The target is a thioesterase from Actinomycetota.

Target sequence: MSETLWDVERLTEATRQSVPMAAQTRVEVVEAERGRVVLRMPLEGNGNHIGTMYAGALFALCEFPGGTLFSTTFDASRYYPIVKGVDISFRKFAGTDITVEASMSEEEAARIAAAADEHGKADYDLVMELKDTGGNVVAISTNRYQMRSHGI

Starting minibinder sequence: MLSEEEVKEVFEEAKKRIEKIIKDLSDEEGGYQIDFIAFQTLYALLQKKGDVPFERFMELLKELQEEAREAWRRKR

Predicted complex (target, then binder):
């Protein structure tokens, strides 16, 4: 039987509707599978007057993947995520569309779910690199999450 | 594709689960997005129960997000 198939269009719309500002960024989920998602934010509409991406837009882009990865990786009928914090460092001017990949091994996902089942919650981190179209890292973030069981 | 009867069942289950999450959230927690939790819940149930056309999904999602926001406002 086919495994669960993720619909990048639905994930894109969910991301854009998560908060009113997200739609304005025109962020797109471009790849999605269990344990791995890739998002892209266009430079157009998110830039400053000198043609680089606004740092606030980069922050938004690094914050979006956590919920998207959760959707592809954990059973949202049993768990939900909370963002505990985000640390971002800006490395280079972002002069193109910017992509970010978020991923998690099946082993790590299983450990988090088991901890949430046992303790009601589990903390975890995602370290992400935001890249321009040339593959240059323009920003790096460390995002801290907590997954919670809602006890169904 | 789910029938409208089955869609109603999925929607009511999604509402129940979201209301539980909202009941369990506290004022001391600021790092959640109710609209995305609504998406995640609906999407997970459809993965298990059967699917709907994209436009129908977006209609259900909009309704569910409004229900979730209302539940949150009632809590406060």

All structures and binding effects here are computed, and only experiments could confirm them.

## Design 1

Predicted binding by the p.Glu29Gln variant trails that of the starting design. Glu29, in a binder loop, forms a salt bridge with target Arg148. Glutamine keeps the size but drops the charge, which may explain the loss, though the variant cannot be placed reliably on the target.

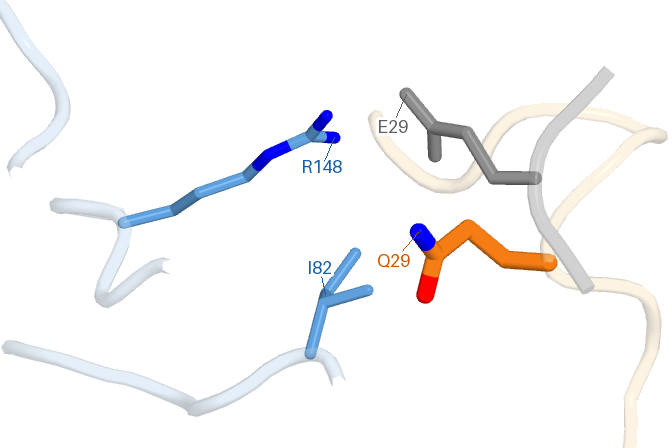
Close-up of p.Glu29Gln laid onto the starting pose, with the old side chain gray, the new one orange, and target Ile82 and Arg148 blue. Dashes in these pictures mark polar contacts in a single prediction; the description keeps to bonds found in a majority of the models.

## Design 2

With p.Leu61Glu, modelled binding comes out weaker than for the starting design. Leu61, in binder helix 3, only grazes target Gln17, and the variant's pose is uncertain. Charge at this hydrophobic position may disturb the binder's own packing, but the contacts cannot settle that.

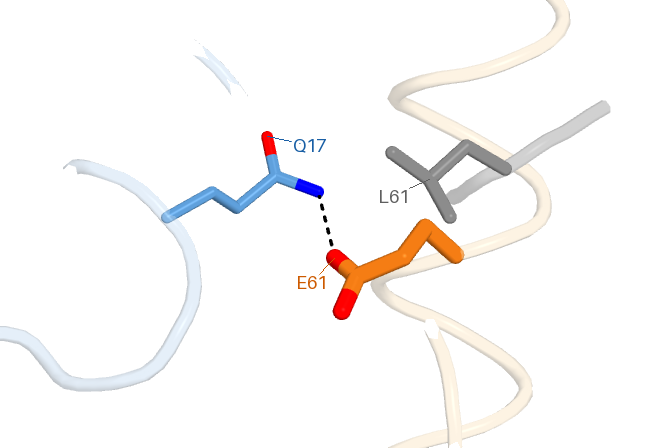
The p.Leu61Glu substitution beside target Gln17.

## Design 3

For p.Pro53Leu + p.Phe57Trp, the model predicts impaired binding relative to the starting design. Binder loop position 53 loses its faint contact with target Arg10, while Trp57 in helix 3 still lies against Arg10 and also reaches target Ala14. Elsewhere, the links to target Arg148 and Val83 pass from binder Glu29 and Gly31 to Glu28 and Gln33. Neither substitution can be blamed separately.

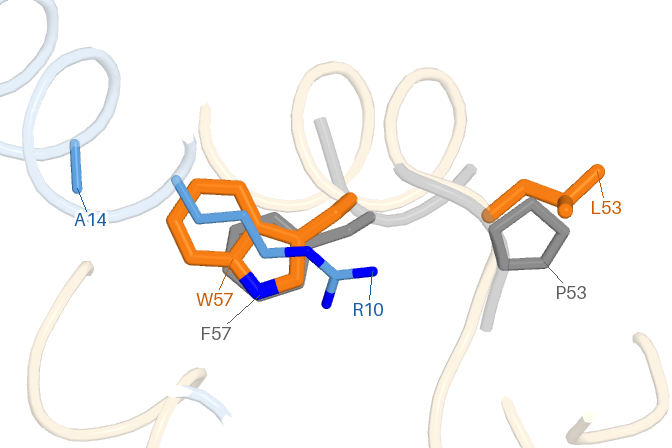
The p.Pro53Leu + p.Phe57Trp substitutions with target Arg10 and Ala14.

## Design 4

The p.Thr41Ile change is predicted to help binding, making this the best design so far. In binder helix 2, both threonine and isoleucine only brush target Ala76. The gains appear elsewhere: binder Arg17 meets target His150, and binder Leu45 meets target Ser77. Isoleucine is more hydrophobic and better suited to a helix, so it may help seat these neighbours. It is carried forward.

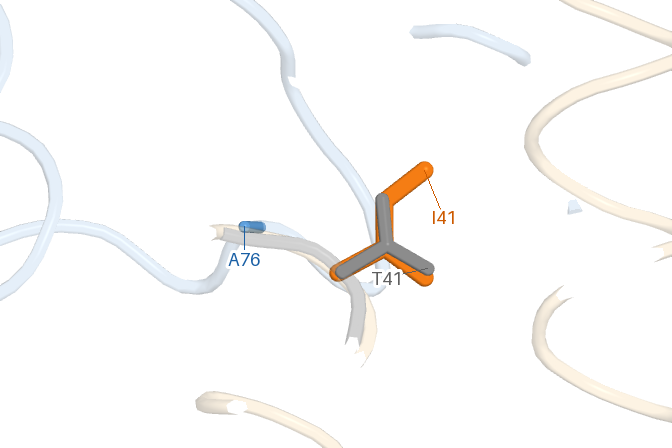
The p.Thr41Ile substitution beside target Ala76.

## Design 5

Computed binding by the p.Gln40Glu variant falls behind that of the best design so far. Gln40, in binder helix 2, hydrogen-bonds to the backbone of target Gly67 and rests against Phe70 and Pro81. Glutamate keeps the packing but loses the bond. The site probably needs the amide's hydrogen-bond donor and tolerates a negative charge poorly.

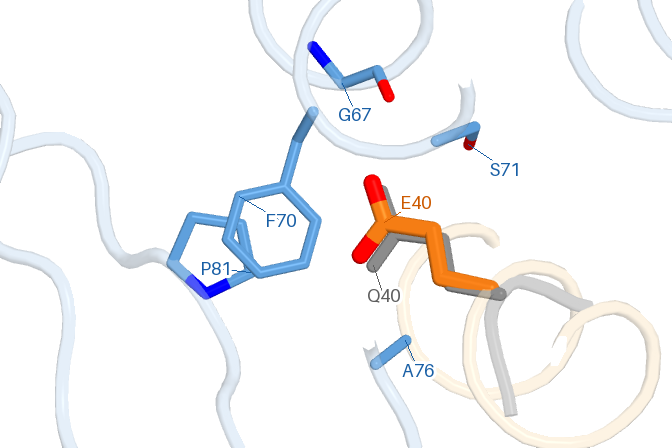
The p.Gln40Glu substitution among target Gly67, Phe70, Ser71 and Pro81.

## Design 6

With p.Gln33Arg + p.Asp51Thr, predicted binding is weaker than for the best design so far. Both positions lie in binder loops. Position 33 trades a hydrogen bond to target Ser18 for a salt bridge with target Glu63, while position 51 loses its salt bridge with target Arg10. The new charge pair apparently does not offset the losses, though the substitutions' effects cannot be separated.

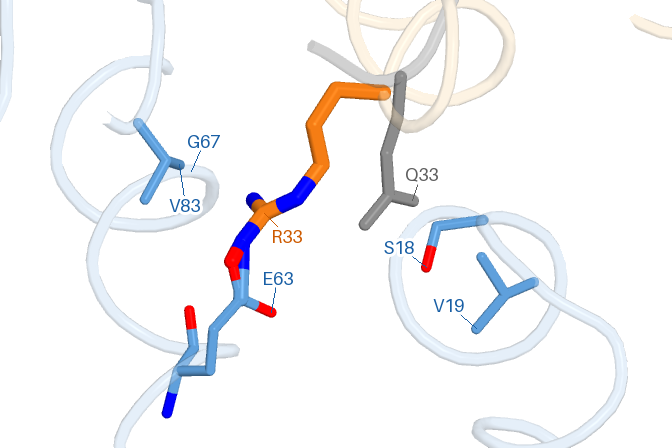
The p.Gln33Arg substitution with target Ser18, Glu63 and Val83.

## Design 7

Model output for p.Gln40Glu + p.Ala44Ser: greatly impaired binding relative to the best design so far. In binder helix 2, Glu40 again loses the bond to target Gly67. Ser44 keeps alanine's contact with target Ala76 and adds a hydrogen bond to Asp75. The pair fares worse than p.Gln40Glu alone, which the contacts do not explain.

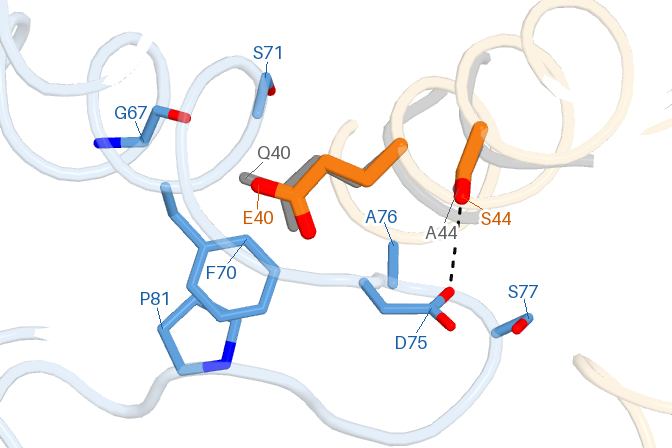
The p.Gln40Glu + p.Ala44Ser substitutions with target Gly67, Phe70, Asp75, Ala76 and Pro81.

## Design 8

The p.Phe39Met + p.Met58Phe change is predicted to hurt binding severely compared with the best design so far. Phe39, in binder helix 2, covers target Arg10, Leu11 and Ala14, whereas methionine reaches only Ala14. In helix 3, Phe58 extends beyond target Glu13 to Arg10, Ala14 and Gln17. Binder loop contacts with target Tyr80, Ile82 and Ser18 also disappear, so relocating the ring may unsettle the wider interface.

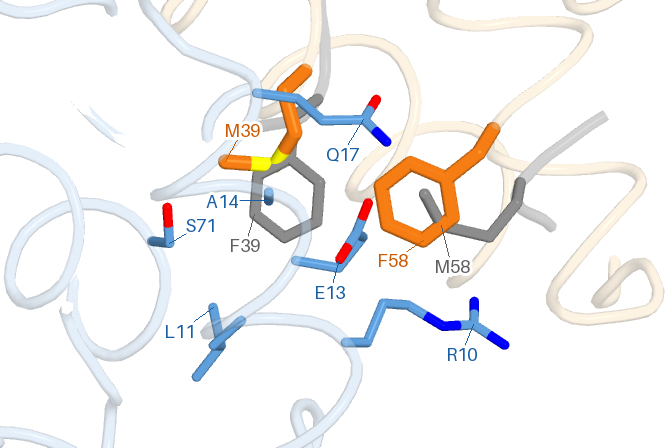
The p.Phe39Met + p.Met58Phe substitutions with target Arg10, Leu11, Glu13, Ala14 and Gln17.

## Design 9

Binding by the p.Gln47Glu variant is expected to trail that of the best design so far. Gln47, in binder helix 2, lies against target Trp6, while glutamate makes no lasting target contact. A carboxylate probably prefers water to the indole ring.

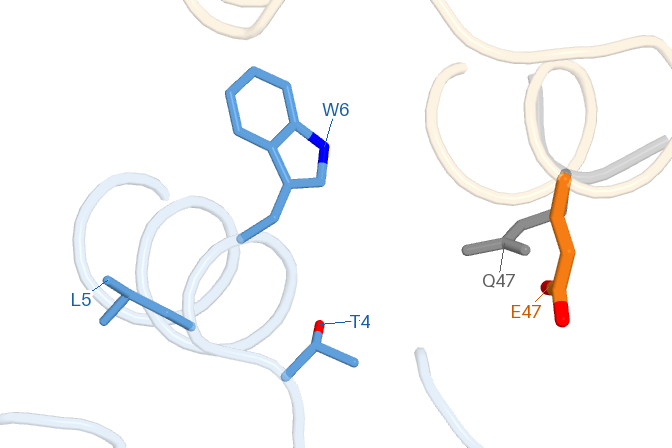
The p.Gln47Glu substitution near target Thr4, Leu5 and Trp6.

## Design 10

With p.Gln40Asp + p.Gln47Glu, computed binding comes out far weaker than for the best design so far. No dependable pose emerges, so the new contacts are unknown. Acids replace the binder helix 2 amides that meet target Gly67 and Trp6, and the result fits the losses seen with glutamate at each position alone.

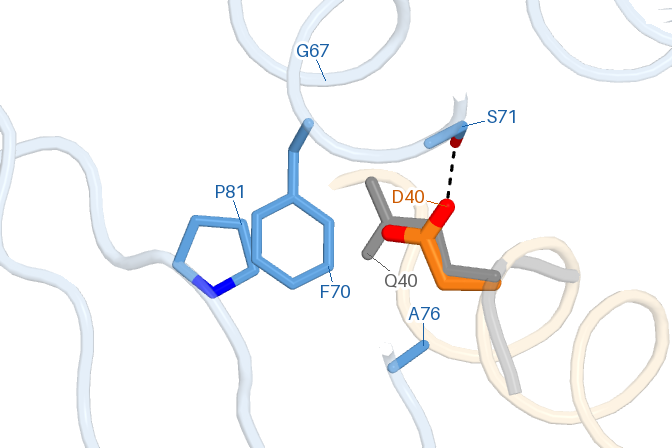
The p.Gln40Asp substitution among target Gly67, Phe70 and Pro81.

## Design 11

For p.Arg17Ile + p.Met58Phe, the model predicts improved binding over the best design so far, and both substitutions are carried forward. Ile17, in binder helix 1, gives up arginine's hydrogen bond to the target Ser77 backbone but still nestles against Ser77, His150 and Ile152. Binder Phe58 adds target Arg10 and Ala14 to the existing Glu13 contact, while binder Phe39 lets go of Arg10. Better nonpolar packing at either site may account for the gain. Unlike in design 8, Phe58 here joins Phe39, placing both rings on the same target helix.

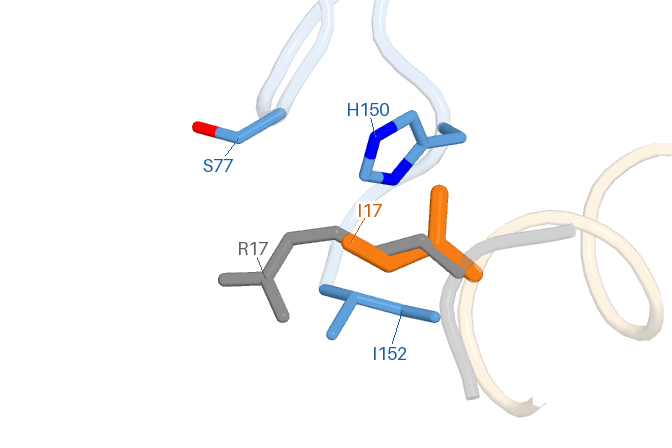
The p.Arg17Ile substitution with target Ser77, His150 and Ile152.

## Design 12

The p.Tyr32Phe + p.Ala44Ser change helps predicted binding, and this variant becomes the best design so far. Binder loop position 32 sheds its hydroxyl and stays against target Ile82. Binder Ser44 keeps contact with target Ala76 and hydrogen-bonds to its backbone, rather than to Asp75 as in design 7. Binder Phe36, Ile37 and Ile41 gain packing with target Thr15, Pro81 and Ala76, respectively. This suggests a closer fit of helix 2, although neither substitution is isolated. Binder Glu29 loses its salt bridge with target Arg148, so that bridge alone may not explain design 1.

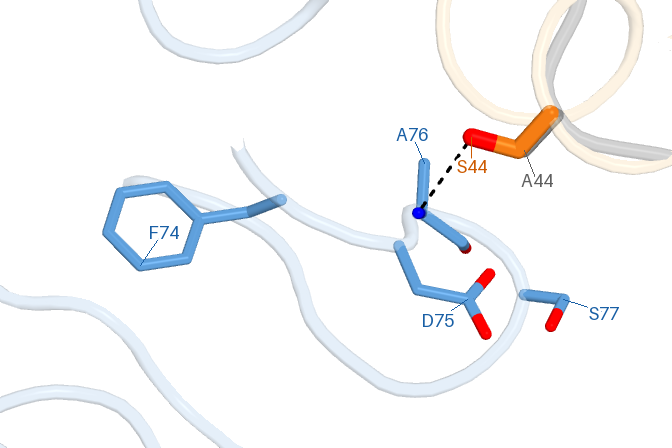
The p.Ala44Ser substitution beside target Phe74, Asp75, Ala76 and Ser77.

## Design 13

Modelled binding by the p.Asp35Ser + p.Phe57Asp variant falls short of that of the best design so far. In binder helix 2, position 35 loses its backbone hydrogen bond and most of its packing with target Ser18. In helix 3, Asp57 replaces ring packing against target Arg10 with a salt bridge, and binder Tyr43 also loses contact with that arginine. Charge may be a poor replacement for aromatic cover here, but the Ser18 losses could equally be responsible.

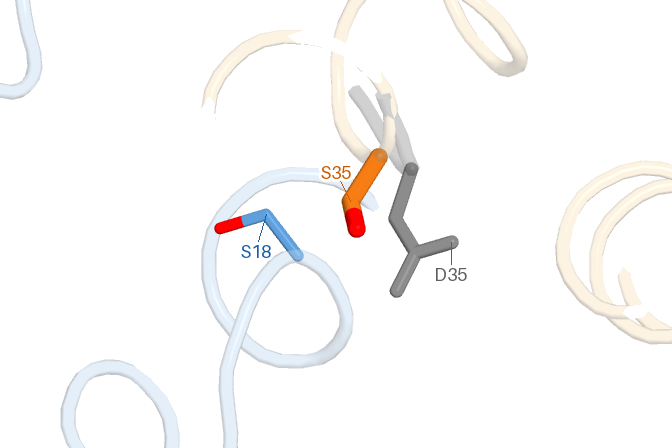
The p.Asp35Ser substitution beside target Ser18.

## Design 14

With p.Phe39Met + p.Gln65Asn, predicted binding is about equal to that of the best design so far, and neither substitution is kept. Binder Met39 holds target Ala14 but loses Leu11. The shorter Asn65, in helix 3, loses glutamine's hydrogen bonds to target Gln17 and Ser18. Binder Ile34 gains contact with target Tyr80, but the contacts do not clearly explain the tolerance. Losing the Phe39 ring is therefore not always as costly as design 8 suggests.

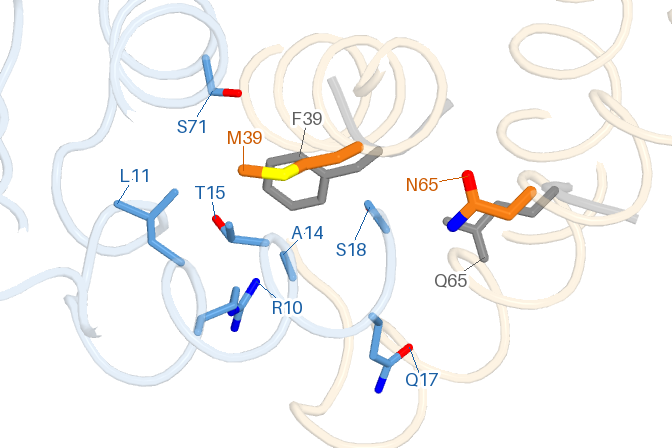
The p.Phe39Met + p.Gln65Asn substitutions with target Leu11, Ala14, Gln17 and Ser18.

## Design 15

Model output for p.Lys20Val + p.Gln40Glu: sharply impaired binding relative to the best design so far. Val20, in binder helix 1, contacts target His150 and Ile152 but lacks lysine's hydrogen bond to the His150 backbone. Binder Glu40 loses the bond to target Gly67 and the contact with Phe70, and the binder shifts position. Removing these anchors to the target backbone plausibly lets it slip.

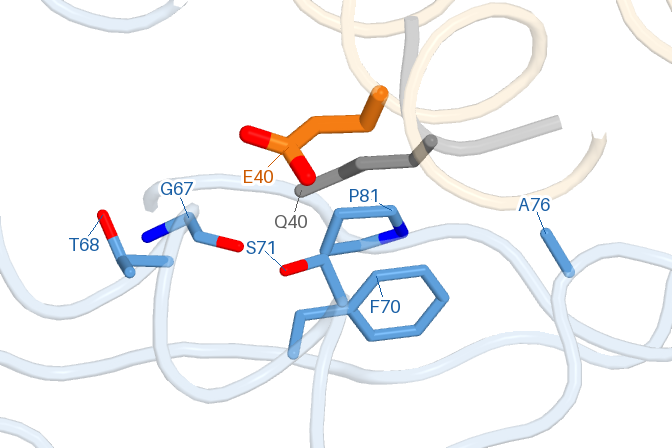
The p.Gln40Glu substitution with target Gly67, Thr68, Phe70 and Pro81.

## Design 16

The p.Lys20Leu change is expected to hurt binding compared with the best design so far. Binder Lys20 bonds to the target His150 backbone and lies against Ile152, whereas leucine merely skims His150. Lysine's reach and donor group, absent from both leucine and valine, appear to suit this target loop.

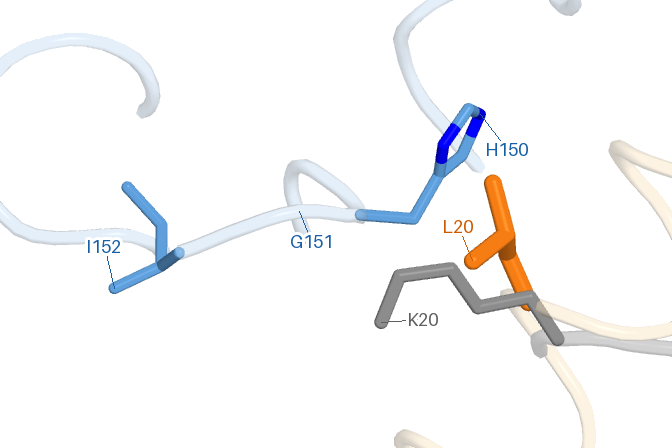
The p.Lys20Leu substitution near target His150, Gly151 and Ile152.

## Design 17

Predicted binding by the p.Gln33Met + p.Tyr43Val variant lags far behind that of the best design so far. Binder loop position 33 exchanges a hydrogen bond to target Glu63 for packing against Ser18 and Val19. In helix 2, Tyr43 spans target Arg10, Leu11 and Ser71, while valine meets only Trp6. The lost ring, the lost polar link or both may be responsible.

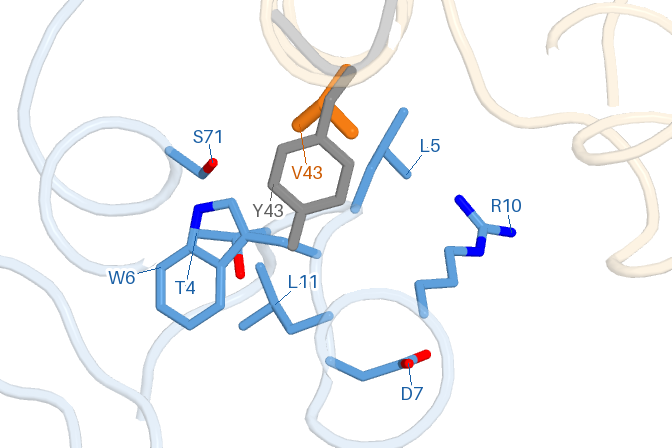
The p.Tyr43Val substitution with target Trp6, Arg10, Leu11 and Ser71.

## What the predictions favor

Design 12 is the best overall, with predicted binding far stronger than at the start and a confidently modelled interface. It carries p.Arg17Ile + p.Tyr32Phe + p.Thr41Ile + p.Ala44Ser + p.Met58Phe.

Final sequence: MLSEEEVKEVFEEAKKIIEKIIKDLSDEEGGFQIDFIAFQILYSLLQKKGDVPFERFFELLKELQEEAREAWRRKR

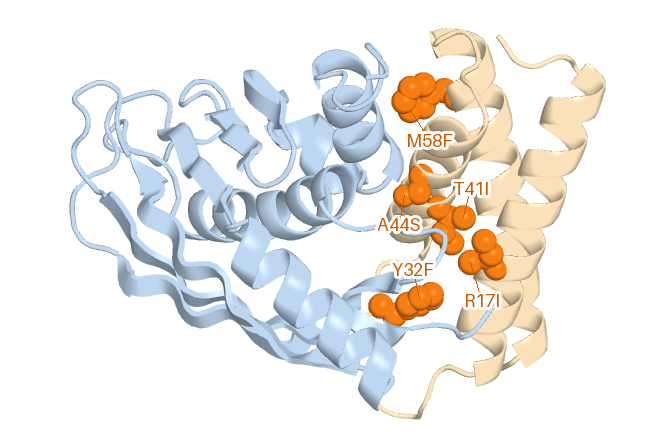
The whole final complex, with the target pale blue, the binder pale orange and the side chains that differ from the start as orange spheres.

The predictions favor aromatic cover along the target helix from Glu9 to Ser18, supplied by binder Phe36, Phe39, Tyr43, Phe54, Phe57 and Phe58, with binder Asp51 pairing with target Arg10. Against the target's loops and strands, they favor hydrophobic binder residues: Ile17 by Ile152, Phe32 by Ile82 and Ile41 by Ala76. Of the retained substitutions, only p.Thr41Ile shows its predicted benefit in isolation.

They also favor polar side chains that reach the target backbone: binder Gln40 to Gly67, Lys20 to His150 and, less certainly, Ser44 to Ala76.

In the binder, the changes to avoid are acids at positions 40, 47 and 61, leucine at 20 and glutamine at 29. Paired substitutions also caution against shrinking Tyr43 or Phe57. The most consistent preference is for glutamine at position 40, since every design with an acid there has weaker predicted binding.